Scientist: What does the starting design look like on its target, a DUF1871 domain-containing protein from Bacillales?

The 80-residue minibinder: SRYLRRLRFMIKQLNRLIEGLKIVVRKAKKAQAKEKARGRPSRKLEIAIDLSQLIQILIRRQIQKLKDAIEHYEKNGPPQ

The target: MEVQVMHMMMYQALDQWDPFRCGEGNYDTEIADAIHAVHDLDSPDKLARKIQGIYEFSFESIIPLEQCKKMAETLLVIKNSGSCTI

Predicted structure:
Amino acid sequence: MEVQVMHMMMYQALDQWDPFRCGEGNYDTEIADAIHAVHDLDSPDKLARKIQGIYEFSFESIIPLEQCKKMAETLLVIKNSGSCTI
Amino acid sequence: SRYLRRLRFMIKQLNRLIEGLKIVVRKAKKAQAKEKARGRPSRKLEIAIDLSQLIQILIRRQIQKLKDAIEHYEKNGPPQ
Repeated sequence: MEVQVMHMMMYQALDQWDPFRCGEGNYDTEIADAIHAVHDLDSPDKLARKIQGIYEFSFESIIPLEQCKKMAETLLVIKNSGSCTI
Repeated sequence: SRYLRRLRFMIKQLNRLIEGLKIVVRKAKKAQAKEKARGRPSRKLEIAIDLSQLIQILIRRQIQKLKDAIEHYEKNGPPQ
């Protein structure tokens, strides 16, 4: 998978998620941080907690960890589809 | 106005971040050129370049939103 396509898929998944129902296009800074975190973390649990913290910082509201874990698993599937390494 | 000063400060900080990302991209492109000349293009460098460019696009969109807010305030004056 081309790197540009991988990052586009990650952006679209995060933007469509819209966990606070603000509408698409209202999460760009959080999405940037989340995509960066995907490249730093391979553990679904660690990535989920990082995503939770990123969005909590911006919105002063806690997304339930199970939602963050489902998103983390989706992002890791996208990353691993773009790479042949473990 | 504290509101306008806050918005201008945020724009200033976001522009500083963009300048740092430009340096990251420039350095990563130089390193990738060396790896390509050795026949070993690096996926890690490709990711860093593309991600840094994507982040710049997103930050510029945020800067434009802040600029639009400043223009709206200056056009309409203080809220009634």

Colleague: The structures, and every verdict on whether binding rises, falls or holds, are computed rather than measured. The binder lays its second helix across a mostly helical surface. Binder E46, I47 and D50 gather around target V3, while binder L51, I55 and L58 cover a stretch including target A32, I35 and H36. At the ends, binder R43 and K65 hydrogen-bond to the target backbone at G82 and G25, respectively.

Scientist: What do the binder mutations D50P and R61Y do?

Colleague: That design ranks far worse. Binder D50 originally lies against target V3, Q4 and H7, hydrogen-bonding to H7, and binder R61 forms a salt bridge with target D28. The variant has no reliable pose. Proline may disrupt the helix and tyrosine removes a charge, but their effects can't be separated.

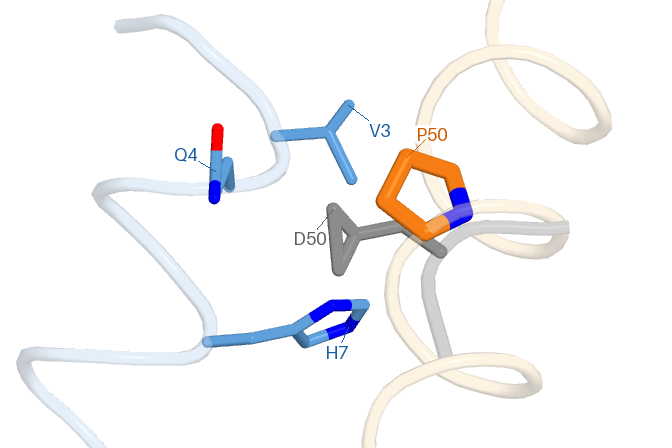
Binder D50P near target V3, Q4 and H7, with the variant overlaid on the earlier pose; in close-ups, old side chains are gray, new ones orange and target residues blue. These views use one predicted model apiece and draw its polar contacts as dashes; the discussion ignores those that don't recur across predictions.

Scientist: And L58V?

Colleague: Predicted affinity decreases sharply. The leucine nestles against target Y11, D28 and A32, whereas the valine design can't be placed with confidence. Valine is shorter and less comfortable in a helix, so it may fill that site poorly.

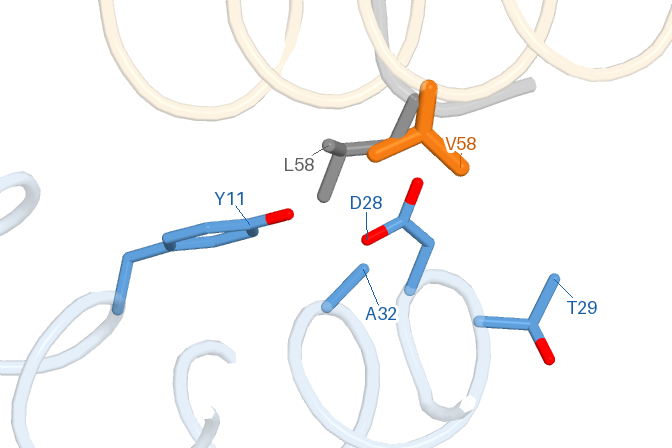
Binder L58V beside target Y11, D28, T29 and A32.

Scientist: How about D50N with I55W?

Colleague: It ranks worse, and its position on the target is uncertain. Asparagine removes the charge beside target H7, and tryptophan puts a bulky ring where isoleucine meets target A32. Either could be responsible.

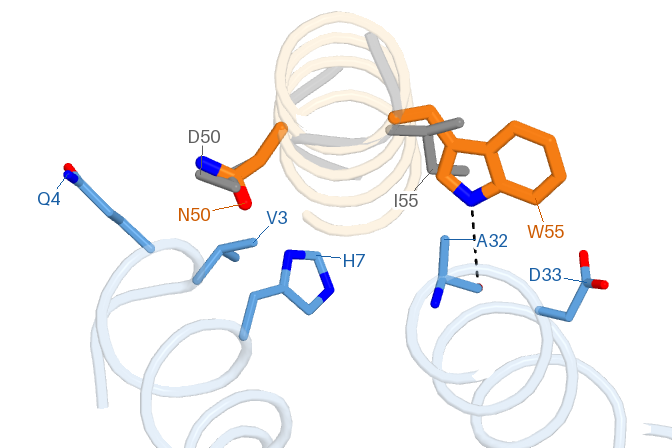
Binder D50N and I55W with target V3, Q4, H7, A32 and D33.

Scientist: What comes of D50V and L51T?

Colleague: A much poorer predicted binder, with no dependable pose. Valine can't reproduce aspartate's hydrogen bond to target H7, and threonine offers less nonpolar surface than the leucine resting on target I35 and H36. Both are plausible costs.

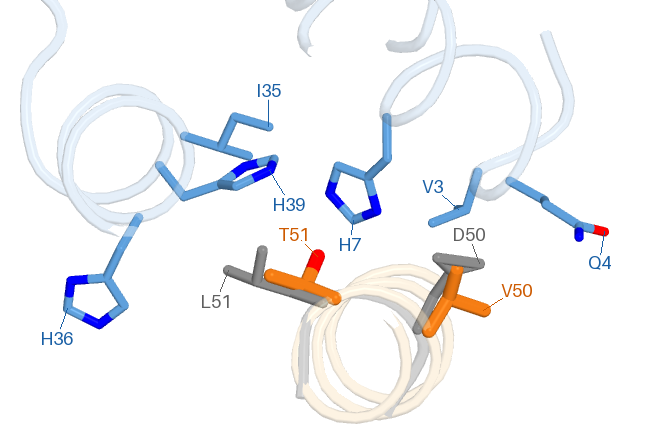
Binder D50V and L51T, overlaid on the earlier pose, near target V3, H7, I35 and H36.

Scientist: What about I55S?

Colleague: The modelled interaction gets much stronger, and this design becomes the incumbent. Isoleucine leans on target A32, while serine hydrogen-bonds to target H36. Binder R43 also gains contact with target V3, and binder Q62 with target T29. A small polar residue here may let the whole helix settle more snugly.

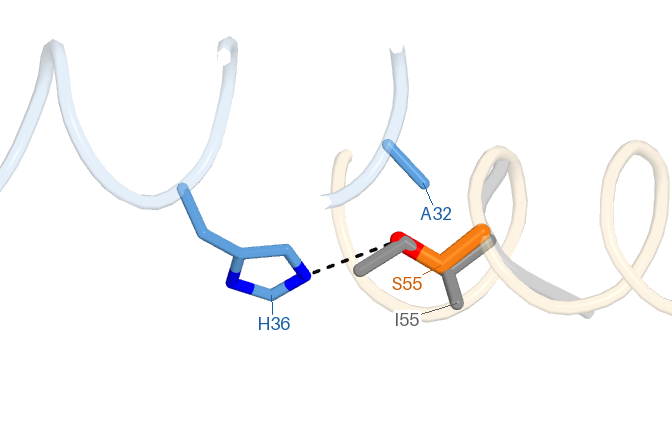
Binder I55S beside target A32 and H36.

Scientist: Suppose L17R and Q62E are added to that.

Colleague: The design ranks better, so both join S55 in the incumbent. On the binder's first helix, L17 has no lasting target contact, but arginine reaches target D33 to form a salt bridge. Binder residue 62 touches target T29 before and after. The new charge pair is a likely explanation, though neither mutation appears alone.

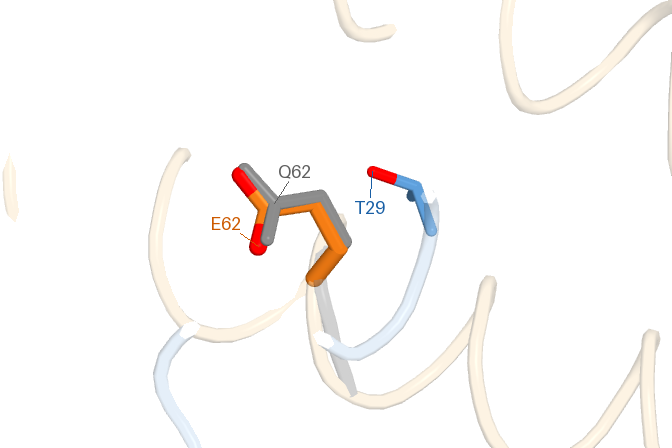
Binder Q62E beside target T29.

Scientist: How do S55I and P78I fare?

Colleague: Far worse than the incumbent in the ranking. Binder residue 55 gives up its hydrogen bond to target H36 and lies against target Y11 and D28, suggesting a shifted pose. Binder residue 78, in a loop, makes no persistent contact in either form, so suspicion falls mainly on losing serine.

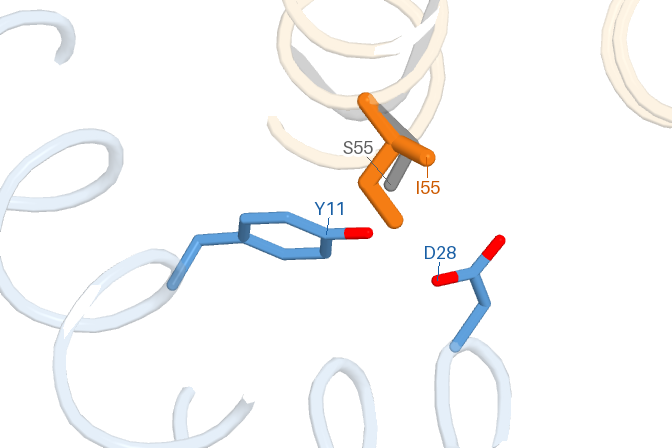
Binder S55I near target Y11 and D28, with the old binder overlaid on the new pose.

Scientist: What does L58I do?

Colleague: Predicted affinity decreases greatly. Isoleucine meets target Y11, D28 and A32 just as leucine does, so the contacts don't explain it. Branching nearer the backbone may spoil the fit.

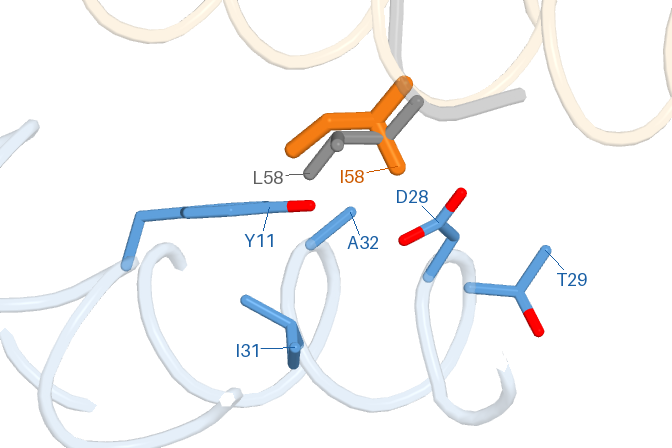
Binder L58I among target Y11, D28, T29, I31 and A32.

Scientist: And L51Y together with S55R?

Colleague: That is a far poorer predicted binder. In the incumbent, binder L51 sits on target I35 and H36, and binder S55 bonds to that same histidine. Larger side chains may crowd the patch, but there is no trustworthy pose to confirm it.

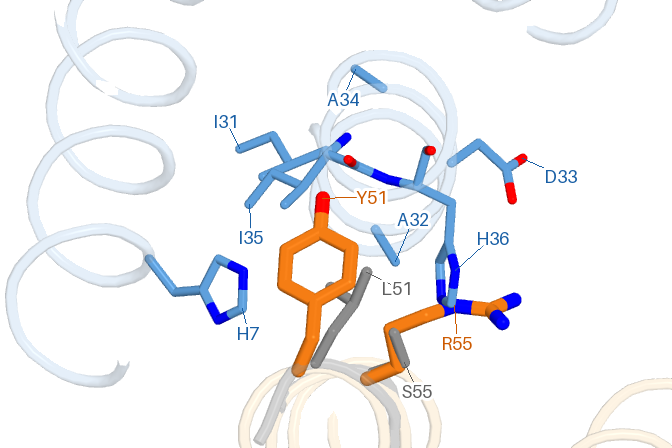
Binder L51Y and S55R, overlaid on the earlier pose, near target H7 and I31 through H36.

Scientist: What happens with L58Y and K65R?

Colleague: The modelled interaction gets much weaker. Tyrosine keeps target Y11 and D28 but loses A32, although binder L54 now rests against target H7. Arginine preserves lysine's hydrogen bond to the target G25 backbone and its salt bridge with target D28. That points tentatively to the ring fitting poorly.

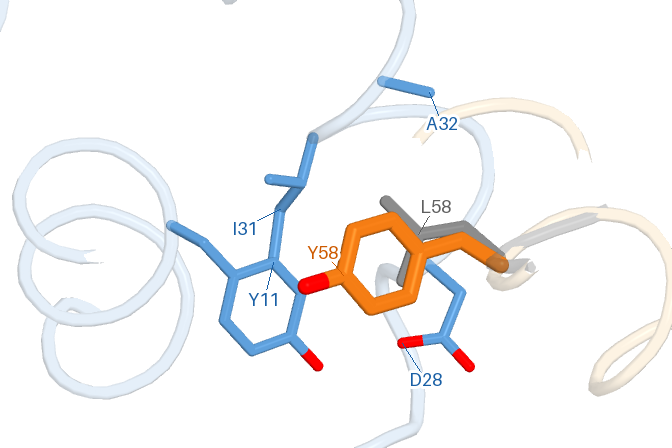
Binder L58Y among target Y11, D28, I31 and A32.

Scientist: And P79D?

Colleague: It ranks about the same, and the incumbent stays. Neither proline nor aspartate at this binder loop position engages the target steadily, which probably explains the indifference.

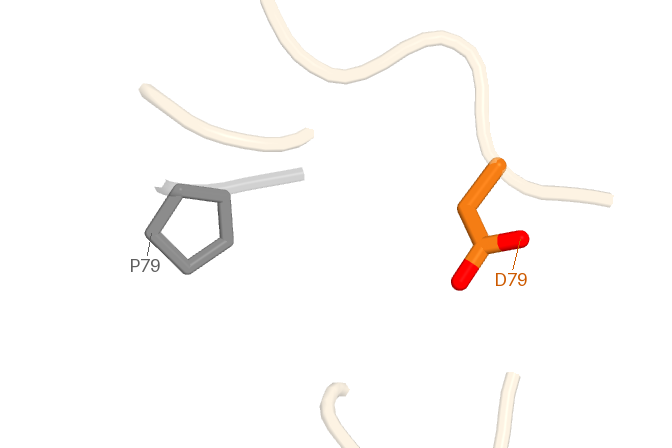
Binder P79D, with the old binder overlaid on the new pose and no target residue near enough to draw.

Scientist: How about L54S with I59V?

Colleague: Predicted affinity decreases. Binder L54 only grazes target H7 and I35, and binder I59 brushes target T29; the smaller replacements lose even that. These fringe contacts may add up, or the original residues may support the second helix better.

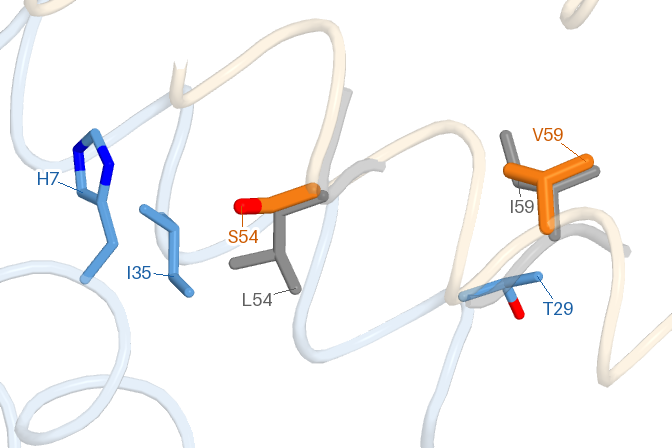
Binder L54S and I59V with target H7, T29 and I35.

Scientist: Where does S55E rank?

Colleague: Worse than the incumbent. Glutamate retains the hydrogen bond to target H36 and adds contact with target A32, so the contacts alone don't account for it. Its length, or its charge near target D33, may be the cost.

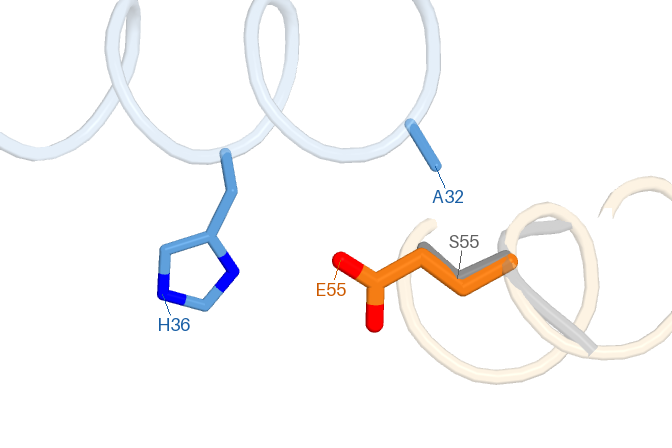
Binder S55E beside target A32 and H36.

Scientist: What of R43Y and I47A?

Colleague: They give a poorer predicted binder. Tyrosine keeps arginine's contact with target V3 and its bond to the target G82 backbone, but drops a backbone bond at target M1. Alanine reaches only target V3, where isoleucine also covers M6 and H39. Binder L51 picks up target H39, while binder K65 loses its salt bridge to target D28. Either mutation could loosen the fit.

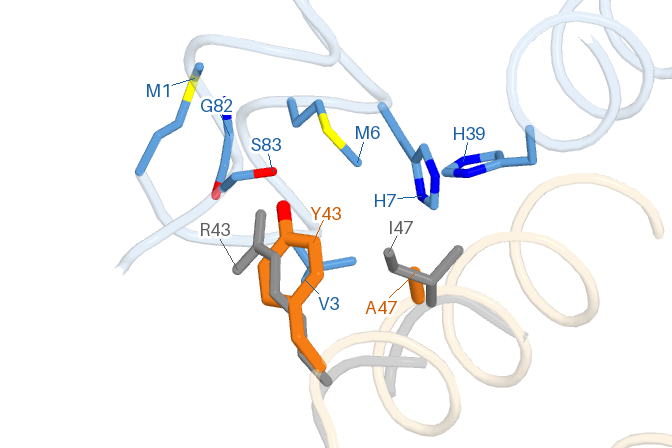
Binder R43Y and I47A near target M1, V3, M6, H39 and G82.

Scientist: And L58H?

Colleague: The modelled interaction gets far weaker. Histidine still touches target Y11 and D28, even hydrogen-bonding to D28, but leaves A32. Binder R61 also loses its hydrogen bond to target Y11 and its salt bridge with target D28. Histidine may be competing with that arginine while filling leucine's space poorly.

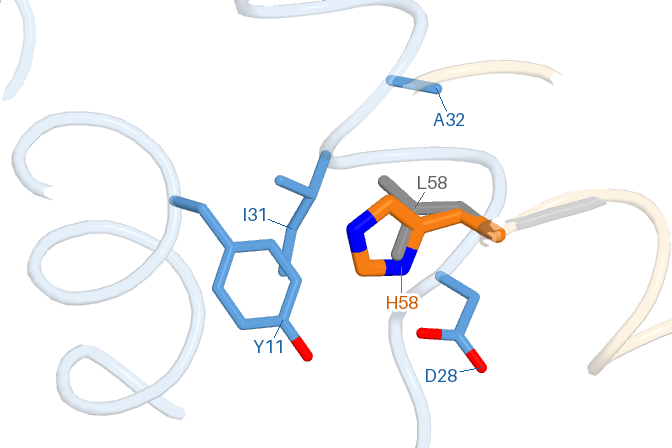
Binder L58H among target Y11, D28, I31 and A32.

Scientist: What do R17L and S55I do together?

Colleague: The design ranks far worse. The salt bridge to target D33 and the hydrogen bond to target H36 disappear, and isoleucine only skims target A32. Binder R43 also lets go of target M1 and V3, and binder E62 of target T29. The paired reversions seem to unsettle the helix along its length.

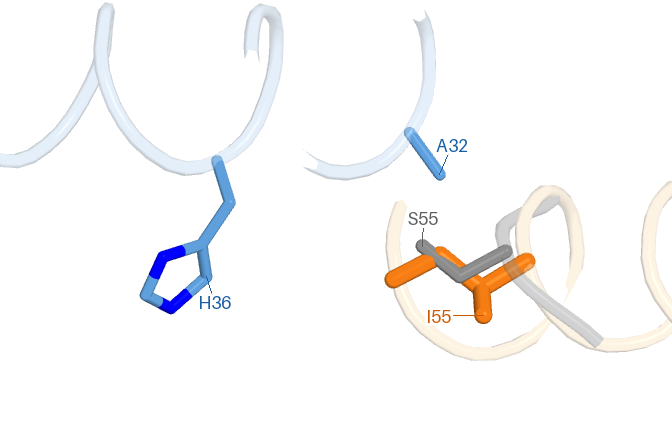
Binder S55I beside target A32 and H36.

Scientist: Which design is best overall?

Colleague: The one carrying I55S, L17R and Q62E. It ranks far better than the start, and its interface is predicted with confidence.

Its sequence: SRYLRRLRFMIKQLNRRIEGLKIVVRKAKKAQAKEKARGRPSRKLEIAIDLSQLSQILIRREIQKLKDAIEHYEKNGPPQ

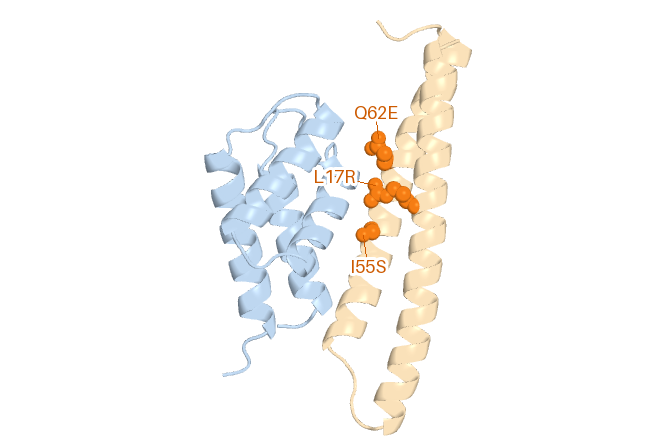
The final complex, with the target pale blue, the binder pale orange and side chains that differ from the start as orange spheres.

Scientist: So what does this target want from a binder?

Colleague: The predictions favor a helix with closely fitted nonpolar side chains: binder I47 on target V3, M6 and H39, binder L51 on target I35 and H36, and binder L58 on target Y11, D28 and A32. Between those leucines they favor a small polar residue, binder S55, bonding to target H36.

Around that core, they favor positive charges facing target acids: binder R17 for target D33, and binder R61 and K65 for target D28. Binder D50 bonds to target H7, and binder R43 to the target backbone at M1 and G82.

The evidence is clearest at binder positions 55 and 58, where single mutations argue against larger residues at 55 and against valine, isoleucine or histidine at 58. Paired mutations suggest, less firmly, avoiding proline in the helix, replacements for D50, and trimming the binder's nonpolar side chains, even at the fringe.